# Shaping a two-helix minibinder for a HEPN domain protein

A phenylalanine stands on one of the target's helices, next to a leucine and close to a pair of loop valines, with polar and charged side chains around them. The target is a HEPN domain-containing protein from a Saprospiraceae bacterium, and the sequence here may be just one domain of it.

Target sequence: MVNQNVQQLLAEGSDLVHFAEQELTRANEDVVTFLACNNIKRAINNYLSAYIESNGLNTPHNPTPDNLLRMCQSLDKKFANLDFHALSCSHEKGANNFCLEVEHVQECLDLAYMTRNLVIDKIKI

The binder began as a 78-residue miniprotein with two helices.

Starting sequence: NKTEEIKKIEKEIGKLFKELRATFANLKRLLKELKKVPAGSPEAKELKKKIKNAISKIEDLLIKINDKYLELARKRRQ

This is the structural model for those sequences.
């Protein structure tokens, strides 16, 4: 049975993906890549957290895509098929690999779709 | 009054987006300028300060915008 918090995490993840999709429909010069990238990373966090909570576990402190993925991999080896290298760009202070390219954000969005599809497949039981 | 709450959230999001787009355009300009000056120069140091400030402002705006987006989606879903 899928509890209410798991359902909310999935719905909010899909809302965040939708907002990233809307931002990417703008002309390239108008796209705020930081916004789309942030929405995508939060969506991935939501999807992975939904899977973890569907297994009766608590998410780690200060969740990131990487630490959530490692936890999901410990629960199901299929999560090892997800490669999060596309999420390595940053808009934080001191970073030198800023998320400025629309094409890179599209790669991150595709990864969010893969993550969502895997999570939904694994929790529909 | 859900309609009024939704319109208020949409207006707040619009204001935040205008500020975000202006700050992001400024950040991209500053990054281009930084590439044109010698590393370690006084000009580079000043540009790095402006870049750090712009990034901090963008981070604050992203948090506010994302929270408003989720609030809007929840209101529409009711």
């Amino acid at each position: 049975m899928v509890n209410q918090n798991v359902q909310q995490l999935l719905a909010e993840g899909s809302d965040l993906v939708h907002f990233a999709e809307q931002e990417l429909t703008r002309a390239n010069e108008d796209v705020v890549t930081f916004l789309a990238c942030n929405n995508i990373k939060r969506a991935i966090n939501n999807y992975l957290s939904a899977y973890i909570e569907s297994n009766g576990l608590n998410t780690p402190h200060n969740p990131t895509p990487d630490n959530l993925l490692r936890m999901c991999q410990s629960l199901d080896k299929k999560f090892a098929n997800l490669d999060f290298h596309a999420l390595s760009c940053s808009h934080e202070k001191g970073a030198n690999n800023f998320c400025l390219e629309v094409e890179h954000v599209q790669e991150c969005l595709d990864l969010a779709y893969m993550t969502r599809n895997l999570v939904i497949d694994k929790i529909k039981i | 009054n859900k309609t009024e709450e939704i319109k208020k959230i949409e207006k707040e999001i619009g204001k935040l987006f205008k500020e975000l787009r202006a700050t992001f355009a400024n950040l991209k300009r500053l990054l281009k300028e930084l590439k044109k000056v010698p590393a370690g120069s006084p000009e580079a140091k000043e540009l790095k300060k402006k870049i750090k400030n712009a990034i901090s402002k963008i981070e604050d705006l992203l948090i506010k915008i994302n929270d408003k987006y989720l609030e809007l989606a929840r209101k529409r879903r009711q």

Each step applied one or more mutations to the best design so far, called the template. All structures and shifts in binding came from computation, not from experiment. Mutated residues always belong to the binder.

Step 1. Phe17→Tyr + Asn66→Asp + Arg77→Glu was predicted to diminish binding. The mutations added a hydroxyl to the first helix and made the second more negative. Neither this variant nor the starting design could be placed reliably on the target, so contacts could not explain the result. The starting design remained the template.

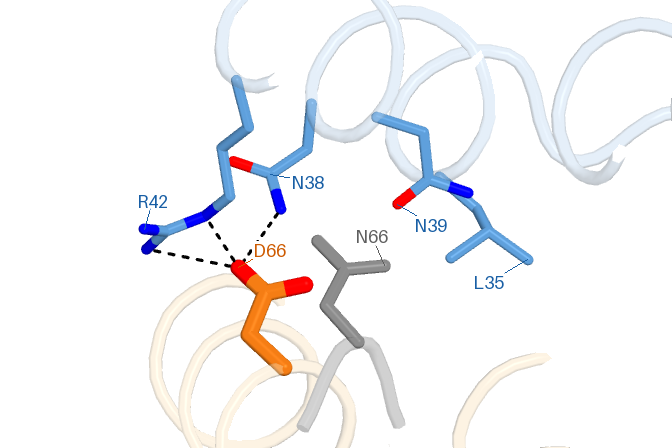
Asn66→Asp near the target's Leu35, Asn38, Asn39 and Arg42, with the old side chain in gray, the new one in orange and target residues in blue. Each close-up shows one of several predicted models, with close polar atoms joined by dashes; a bond that most other predictions lack is treated as absent in the text.

Step 2. Leu62→Ile came out ahead in the prediction and was carried forward. The binder now settled into a defined position, with Ile62, on its second helix, resting against the target's Phe34, Leu35 and Asn38. Isoleucine is the same size as leucine but branches closer to the backbone, which suggests that shape made the difference.

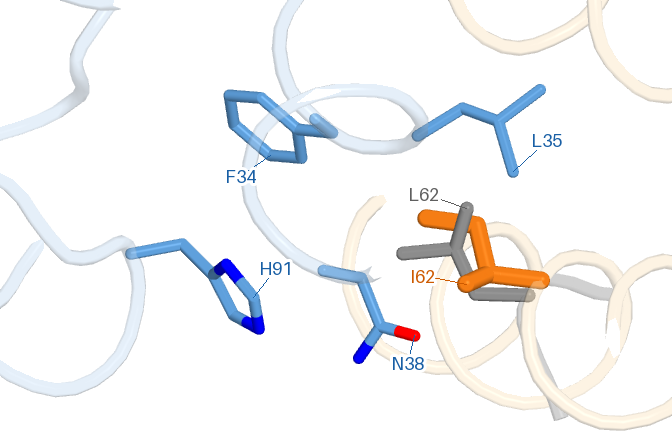
Leu62→Ile beside the target's Phe34, Leu35, Asn38 and His91.

Step 3. Leu27→Gln was predicted to be tolerated, with little change. Leucine had lain against the target's Phe34 from the first helix, whereas polar glutamine only grazed Phe34 and Ala95. The binder's Phe24 and Leu31 also lost touch with the target's Leu100 and Phe98, respectively. Why these losses cost so little was unclear. The template kept leucine.

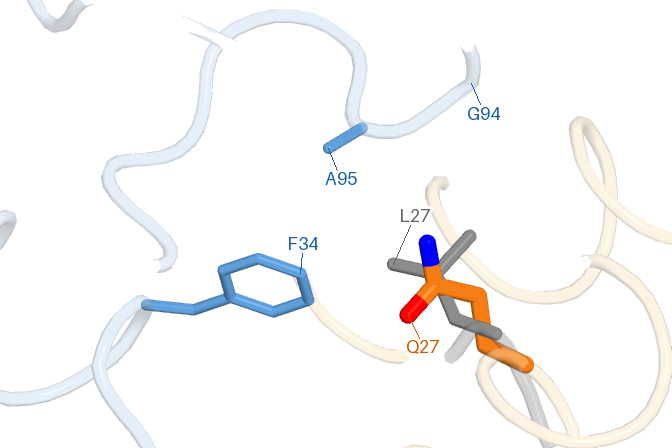
Leu27→Gln with the target's Phe34, Gly94 and Ala95.

Step 4. With Phe24→Ile, predicted affinity fell. The ring had reached from the first helix to the target's Val32, Phe34 and Leu100, and without it the binder no longer docked convincingly. Isoleucine is also hydrophobic, but was probably too small to span that patch. Phe24 stayed.

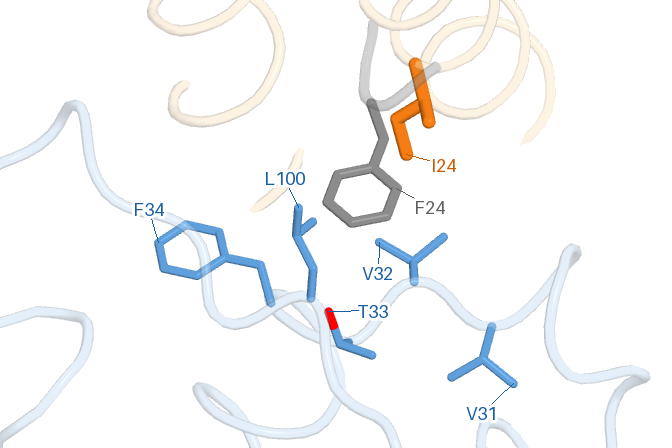
Phe24→Ile among the target's Val32, Phe34 and Leu100.

Step 5. Arg77→Ala was predicted to be damaging and was dropped. Arginine, at the end of the second helix, had formed a salt bridge with the target's Asp15. Alanine has neither the reach nor the charge for that, and the binder's placement became uncertain, so the bridge may have helped anchor this end.

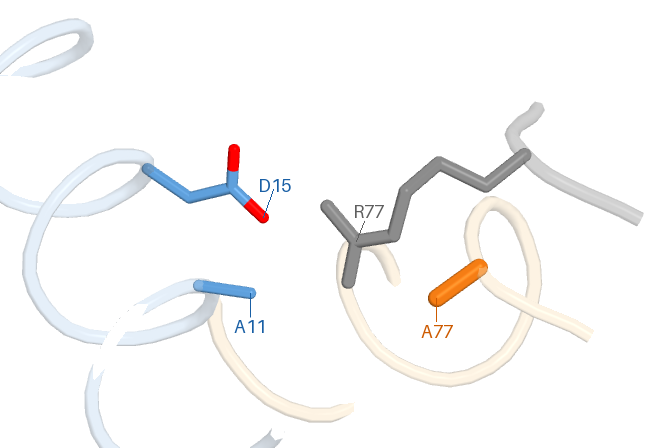
Arg77→Ala near the target's Ala11 and Asp15.

Step 6. Lys52→Asp was predicted to boost binding greatly and entered the template. Lysine, on the second helix, had made no lasting contact, while aspartate lay against Lys93 in a target loop. The binder's Ile55 gained contacts with the target's Glu92 and Lys93, as did its Leu31 with the target's Leu100. No salt bridge appeared, but reversing the charge plausibly eased repulsion from Lys93.

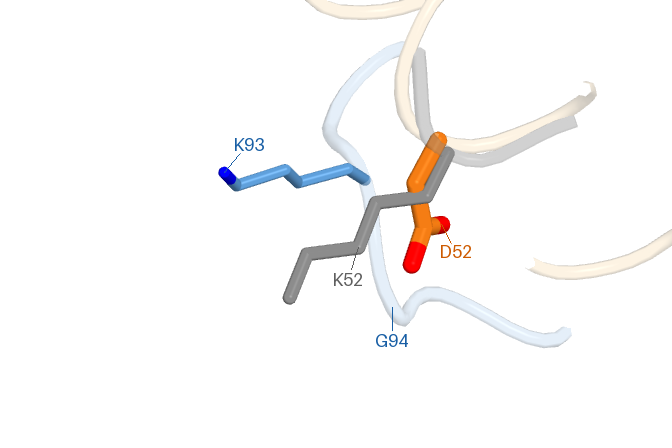
Lys52→Asp beside the target's Lys93 and Gly94.

Step 7. Ile62→Val came out behind in the prediction. Valine kept the branched shape and the contacts with the target's Leu35 and Asn38 but, one carbon shorter, no longer reached Phe34. That missing hydrophobic contact was the likely cost, and isoleucine was retained.

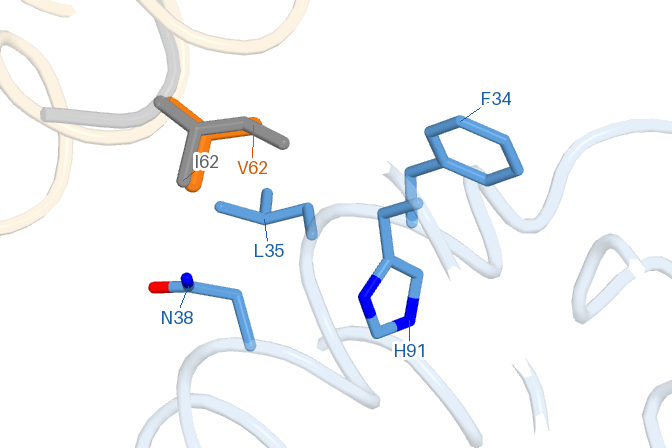
Ile62→Val with the target's Phe34, Leu35 and Asn38.

Step 8. Predicted affinity fell steeply with Asp52→Glu + Glu59→Ala + Ile62→Ser. Position 52 lost its hold on the target's Lys93, position 59 gave up a hydrogen bond to that lysine's backbone, and small, polar Ser62 met the target's Phe34 and Leu35 but not Asn38. The binder's Phe24 and Leu27 also came away from Phe34. No single mutation could be blamed, and none was kept.

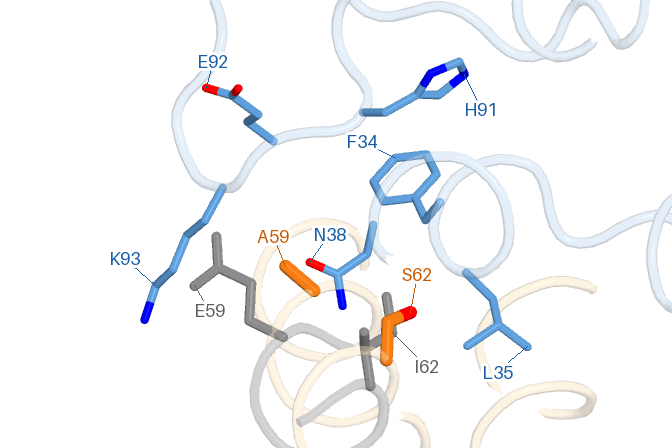
Ile62→Ser + Glu59→Ala near the target's Phe34, Leu35, Asn38 and Lys93.

Step 9. Phe24→Gln was predicted to be severely damaging and was discarded. Glutamine still touched the target's Val32 and Phe34 and added hydrogen bonds to the backbone of Val31, Thr33 and Phe34. However, both it and the binder's Leu31 lost the target's Leu100. The new bonds, even with fresh contacts elsewhere on the first helix, apparently could not replace a buried aromatic ring.

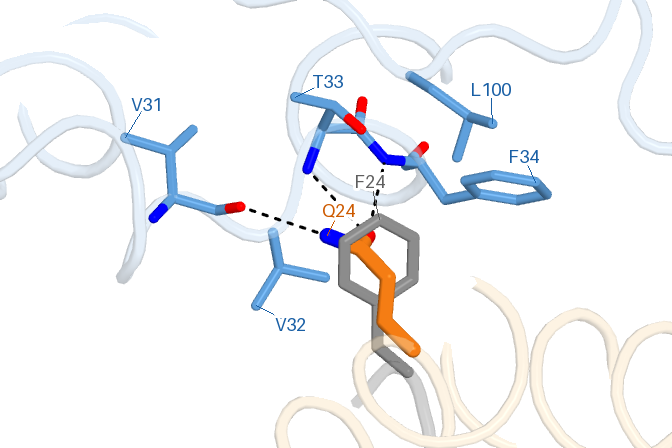
Phe24→Gln among the target's Val31, Val32, Thr33, Phe34 and Leu100.

Step 10. Asn66→Asp + Leu70→Gln + Arg77→Lys was predicted to diminish binding. Position 66 exchanged hydrogen bonds to the target's Asn38 and Asn39 for a salt bridge with Arg42. Gln70 lost leucine's contacts with the target's Glu12 and Leu16, and Lys77, though still positive, did not maintain the bridge to the target's Asp15. These losses along the second helix presumably outweighed the gain, and the template stood.

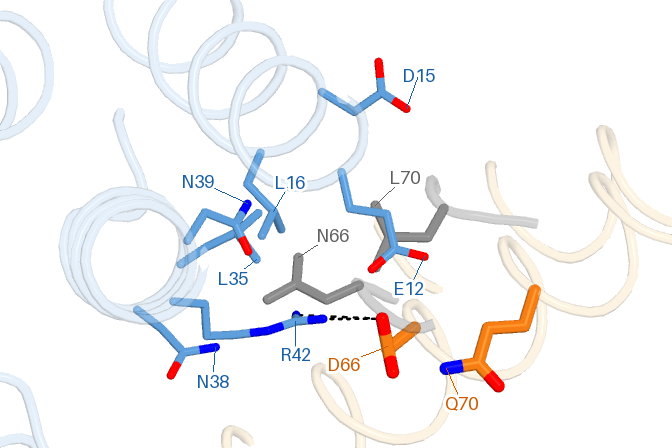
Asn66→Asp + Leu70→Gln with the target's Glu12, Leu16, Asn38, Asn39 and Arg42.

Step 11. Tyr69→Phe left predicted affinity about level. Either ring leaned from the second helix onto the target's Phe19, suggesting that the tyrosine hydroxyl contributed little. The template kept tyrosine.

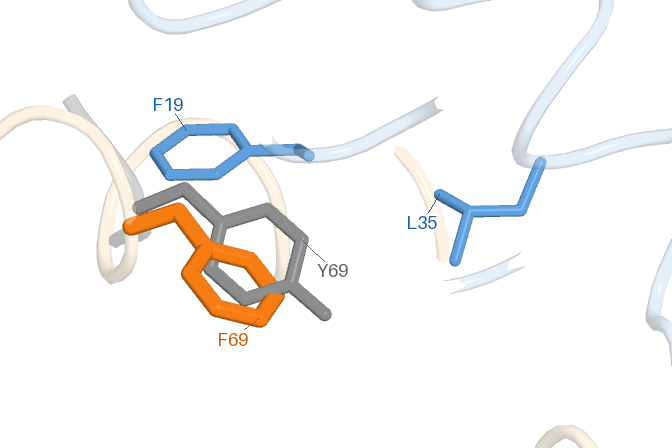
Tyr69→Phe beside the target's Phe19 and Leu35.

Step 12. Leu20→Met came out behind in the prediction and was set aside. Leucine, on the first helix, had touched the target's Val32 and Leu35. Methionine held only Val32, while the binder's Ile65 picked up Leu35. A compact, branched side chain may fit this spot better than a long, flexible one.

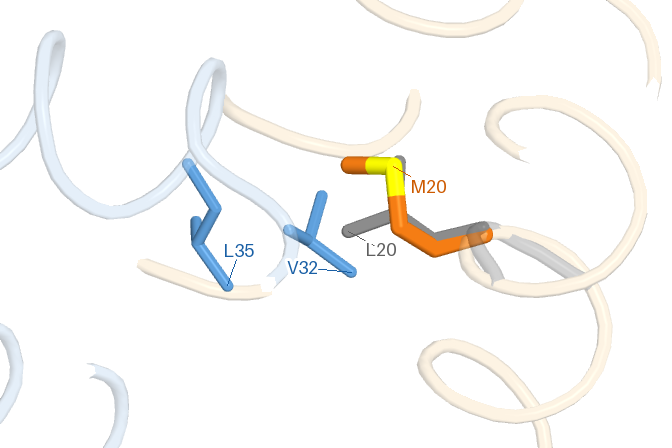
Leu20→Met near the target's Val32 and Leu35.

Step 13. Ile62→Pro was predicted to diminish binding sharply and was not kept. Proline still met the target's Phe34, Leu35 and Asn38, but amid other shifts the binder's Leu27 left Phe34 and its Asn66 lost the hydrogen bond to Asn38. Proline cannot donate the backbone hydrogen bond a helix relies on, so it probably distorted the second helix.

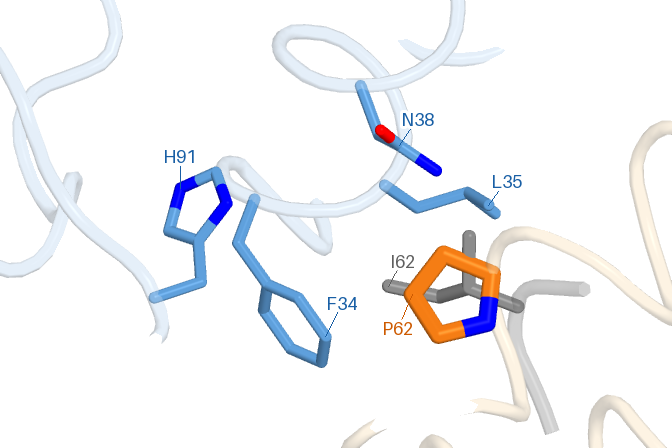
Ile62→Pro with the target's Phe34, Leu35 and Asn38.

Step 14. With Lys36→Ala + Ser56→Asp + Asn66→Gln, predicted affinity rose, and all three joined the template. Serine had only brushed the target's Lys93, whereas Asp56 lay against it and formed a salt bridge. The longer Gln66 preserved hydrogen bonds to the target's Asn38 and Asn39 and added one to Arg42. Position 36 had no stable contact before or after. Either new polar interaction could have helped, but neither was tested alone.

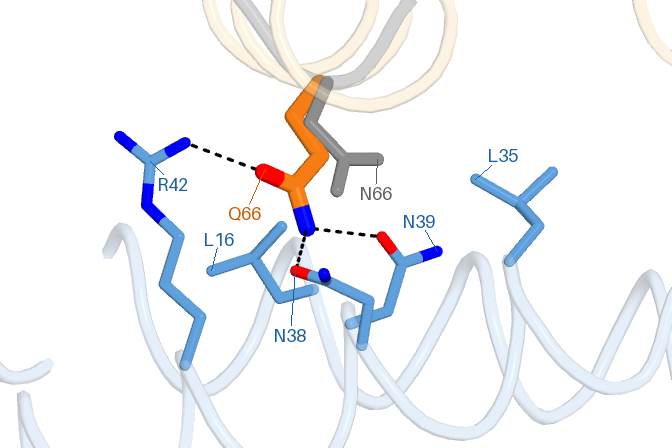
Asn66→Gln beside the target's Asn38, Asn39 and Arg42.

Step 15. Leu27→Ile was predicted to be tolerated, without a clear gain. Both side chains rested on the target's Phe34. Together with the earlier glutamine result, this pointed to an undemanding position. Leucine stayed in the template.

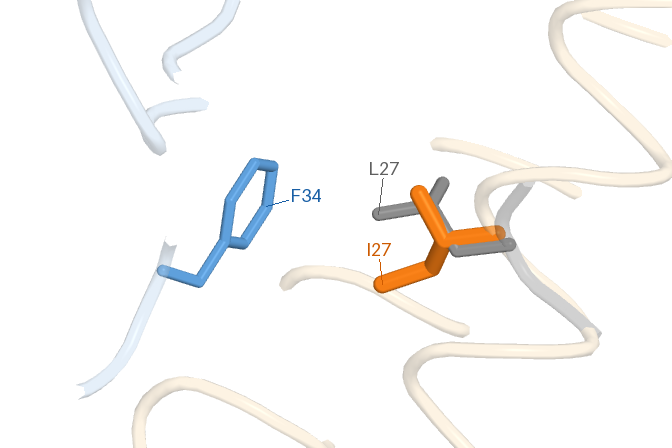
Leu27→Ile next to the target's Phe34.

Step 16. Ala73→Gln was predicted to be advantageous and was adopted. Like alanine, glutamine sat against the target's Asp15, perhaps covering more of it. The new contacts arose on the binder's other helix, where Arg21 formed a salt bridge with the target's Glu23 and lay along Arg26. The benefit may therefore have come from a small shift in how the binder sat.

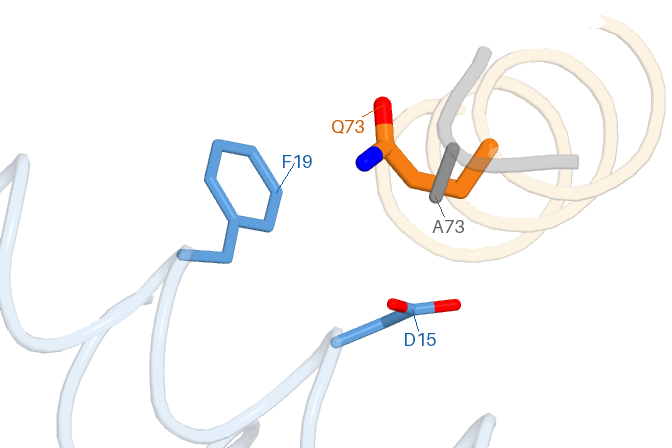
Ala73→Gln near the target's Asp15 and Phe19.

Step 17. After Asn53→Asp, predicted affinity hardly moved, and the template was unchanged. Neither residue made a persistent contact with the target. Negative charge on this stretch of the second helix seemed useful only where it could meet a partner.

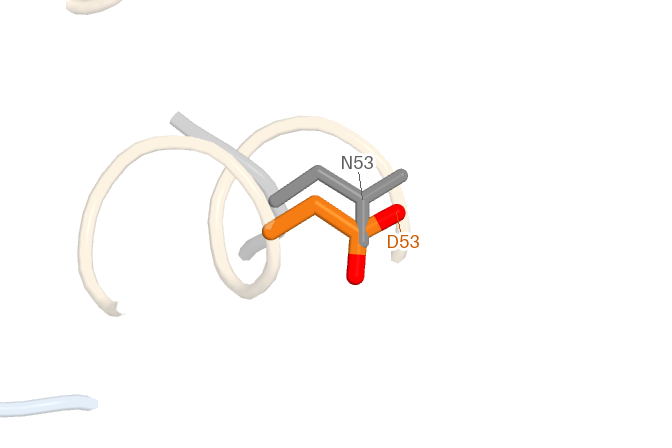
Asn53→Asp, with no target residue near enough to be drawn.

Step 18. Leu20→Val + Phe24→Ser + Gln66→Glu came out far behind in the prediction and was discarded. Val20 fell short of the target's Leu35, and Ser24 merely skimmed Val32, losing Phe34 and Leu100. The binder's Ile62 also slipped off Phe34. Glu66 formed a salt bridge with the target's Arg42 and still hydrogen-bonded to Asn38 and the backbone of Asn39. Thinner hydrophobic packing was the likely cause, though the three effects could not be separated.

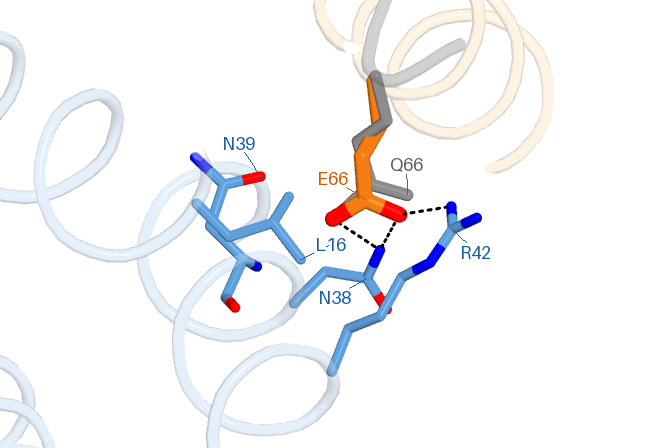
Gln66→Glu with the target's Leu16, Asn38, Asn39 and Arg42.

Step 19. Ile55→Leu came out roughly even in the prediction. Leucine kept the contacts with the target's Lys93 and Phe98 and traded Glu92 for Phe34, while the binder's Asp56 no longer pressed against Lys93. Gains and losses appeared to cancel, and isoleucine remained.

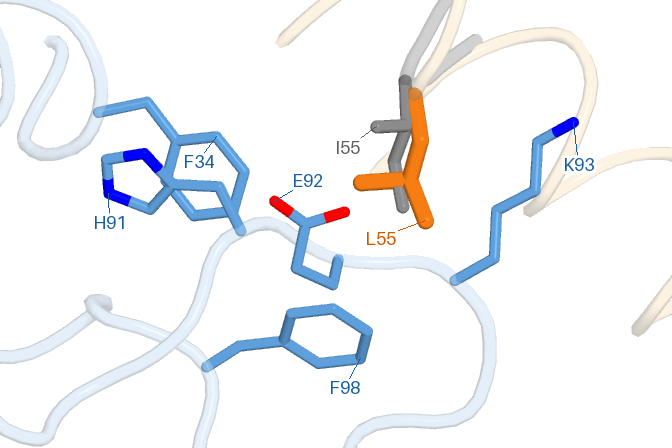
Ile55→Leu among the target's Phe34, Glu92, Lys93 and Phe98.

The best design was the template from step 16, carrying Lys36→Ala + Lys52→Asp + Ser56→Asp + Leu62→Ile + Asn66→Gln + Ala73→Gln. It came out far ahead of the starting design in the prediction, with a confidently modelled interface.

Final sequence: NKTEEIKKIEKEIGKLFKELRATFANLKRLLKELKAVPAGSPEAKELKKKIDNAIDKIEDLIIKIQDKYLELQRKRRQ

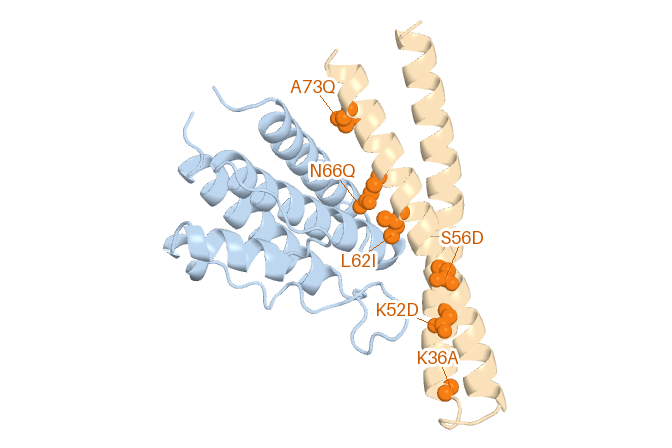
The final complex, with the target in pale blue, the binder in pale orange and side chains that differ from the start as orange spheres.

Against this target, the predictions favored close hydrophobic packing over its Val32, Phe34, Leu35 and Leu100. On the binder, that meant an aromatic ring at position 24, isoleucine at 62 and leucine at 20. Position 27 was more forgiving, position 55 accepted isoleucine or leucine, and position 69 could offer tyrosine or phenylalanine to the target's Phe19.

Around that core, the predictions favored matching charges and polar side chains with enough reach: aspartate at 52 facing the target's Lys93, and glutamine at 73 and arginine at 77 by the target's Asp15. Aspartate at 56 and glutamine at 66 were favored as part of a group.

The changes to avoid, as predicted, were shrinking the side chains at 24 and 62, making position 24 polar, putting proline at 62, placing lysine opposite the target's Lys93 and removing the binder's Arg77. Every variant with an acid at 66 also fell behind, though always alongside other mutations. Where the modelled hydrophobic core was weakened, extra hydrogen bonds or a new salt bridge did not make up for it.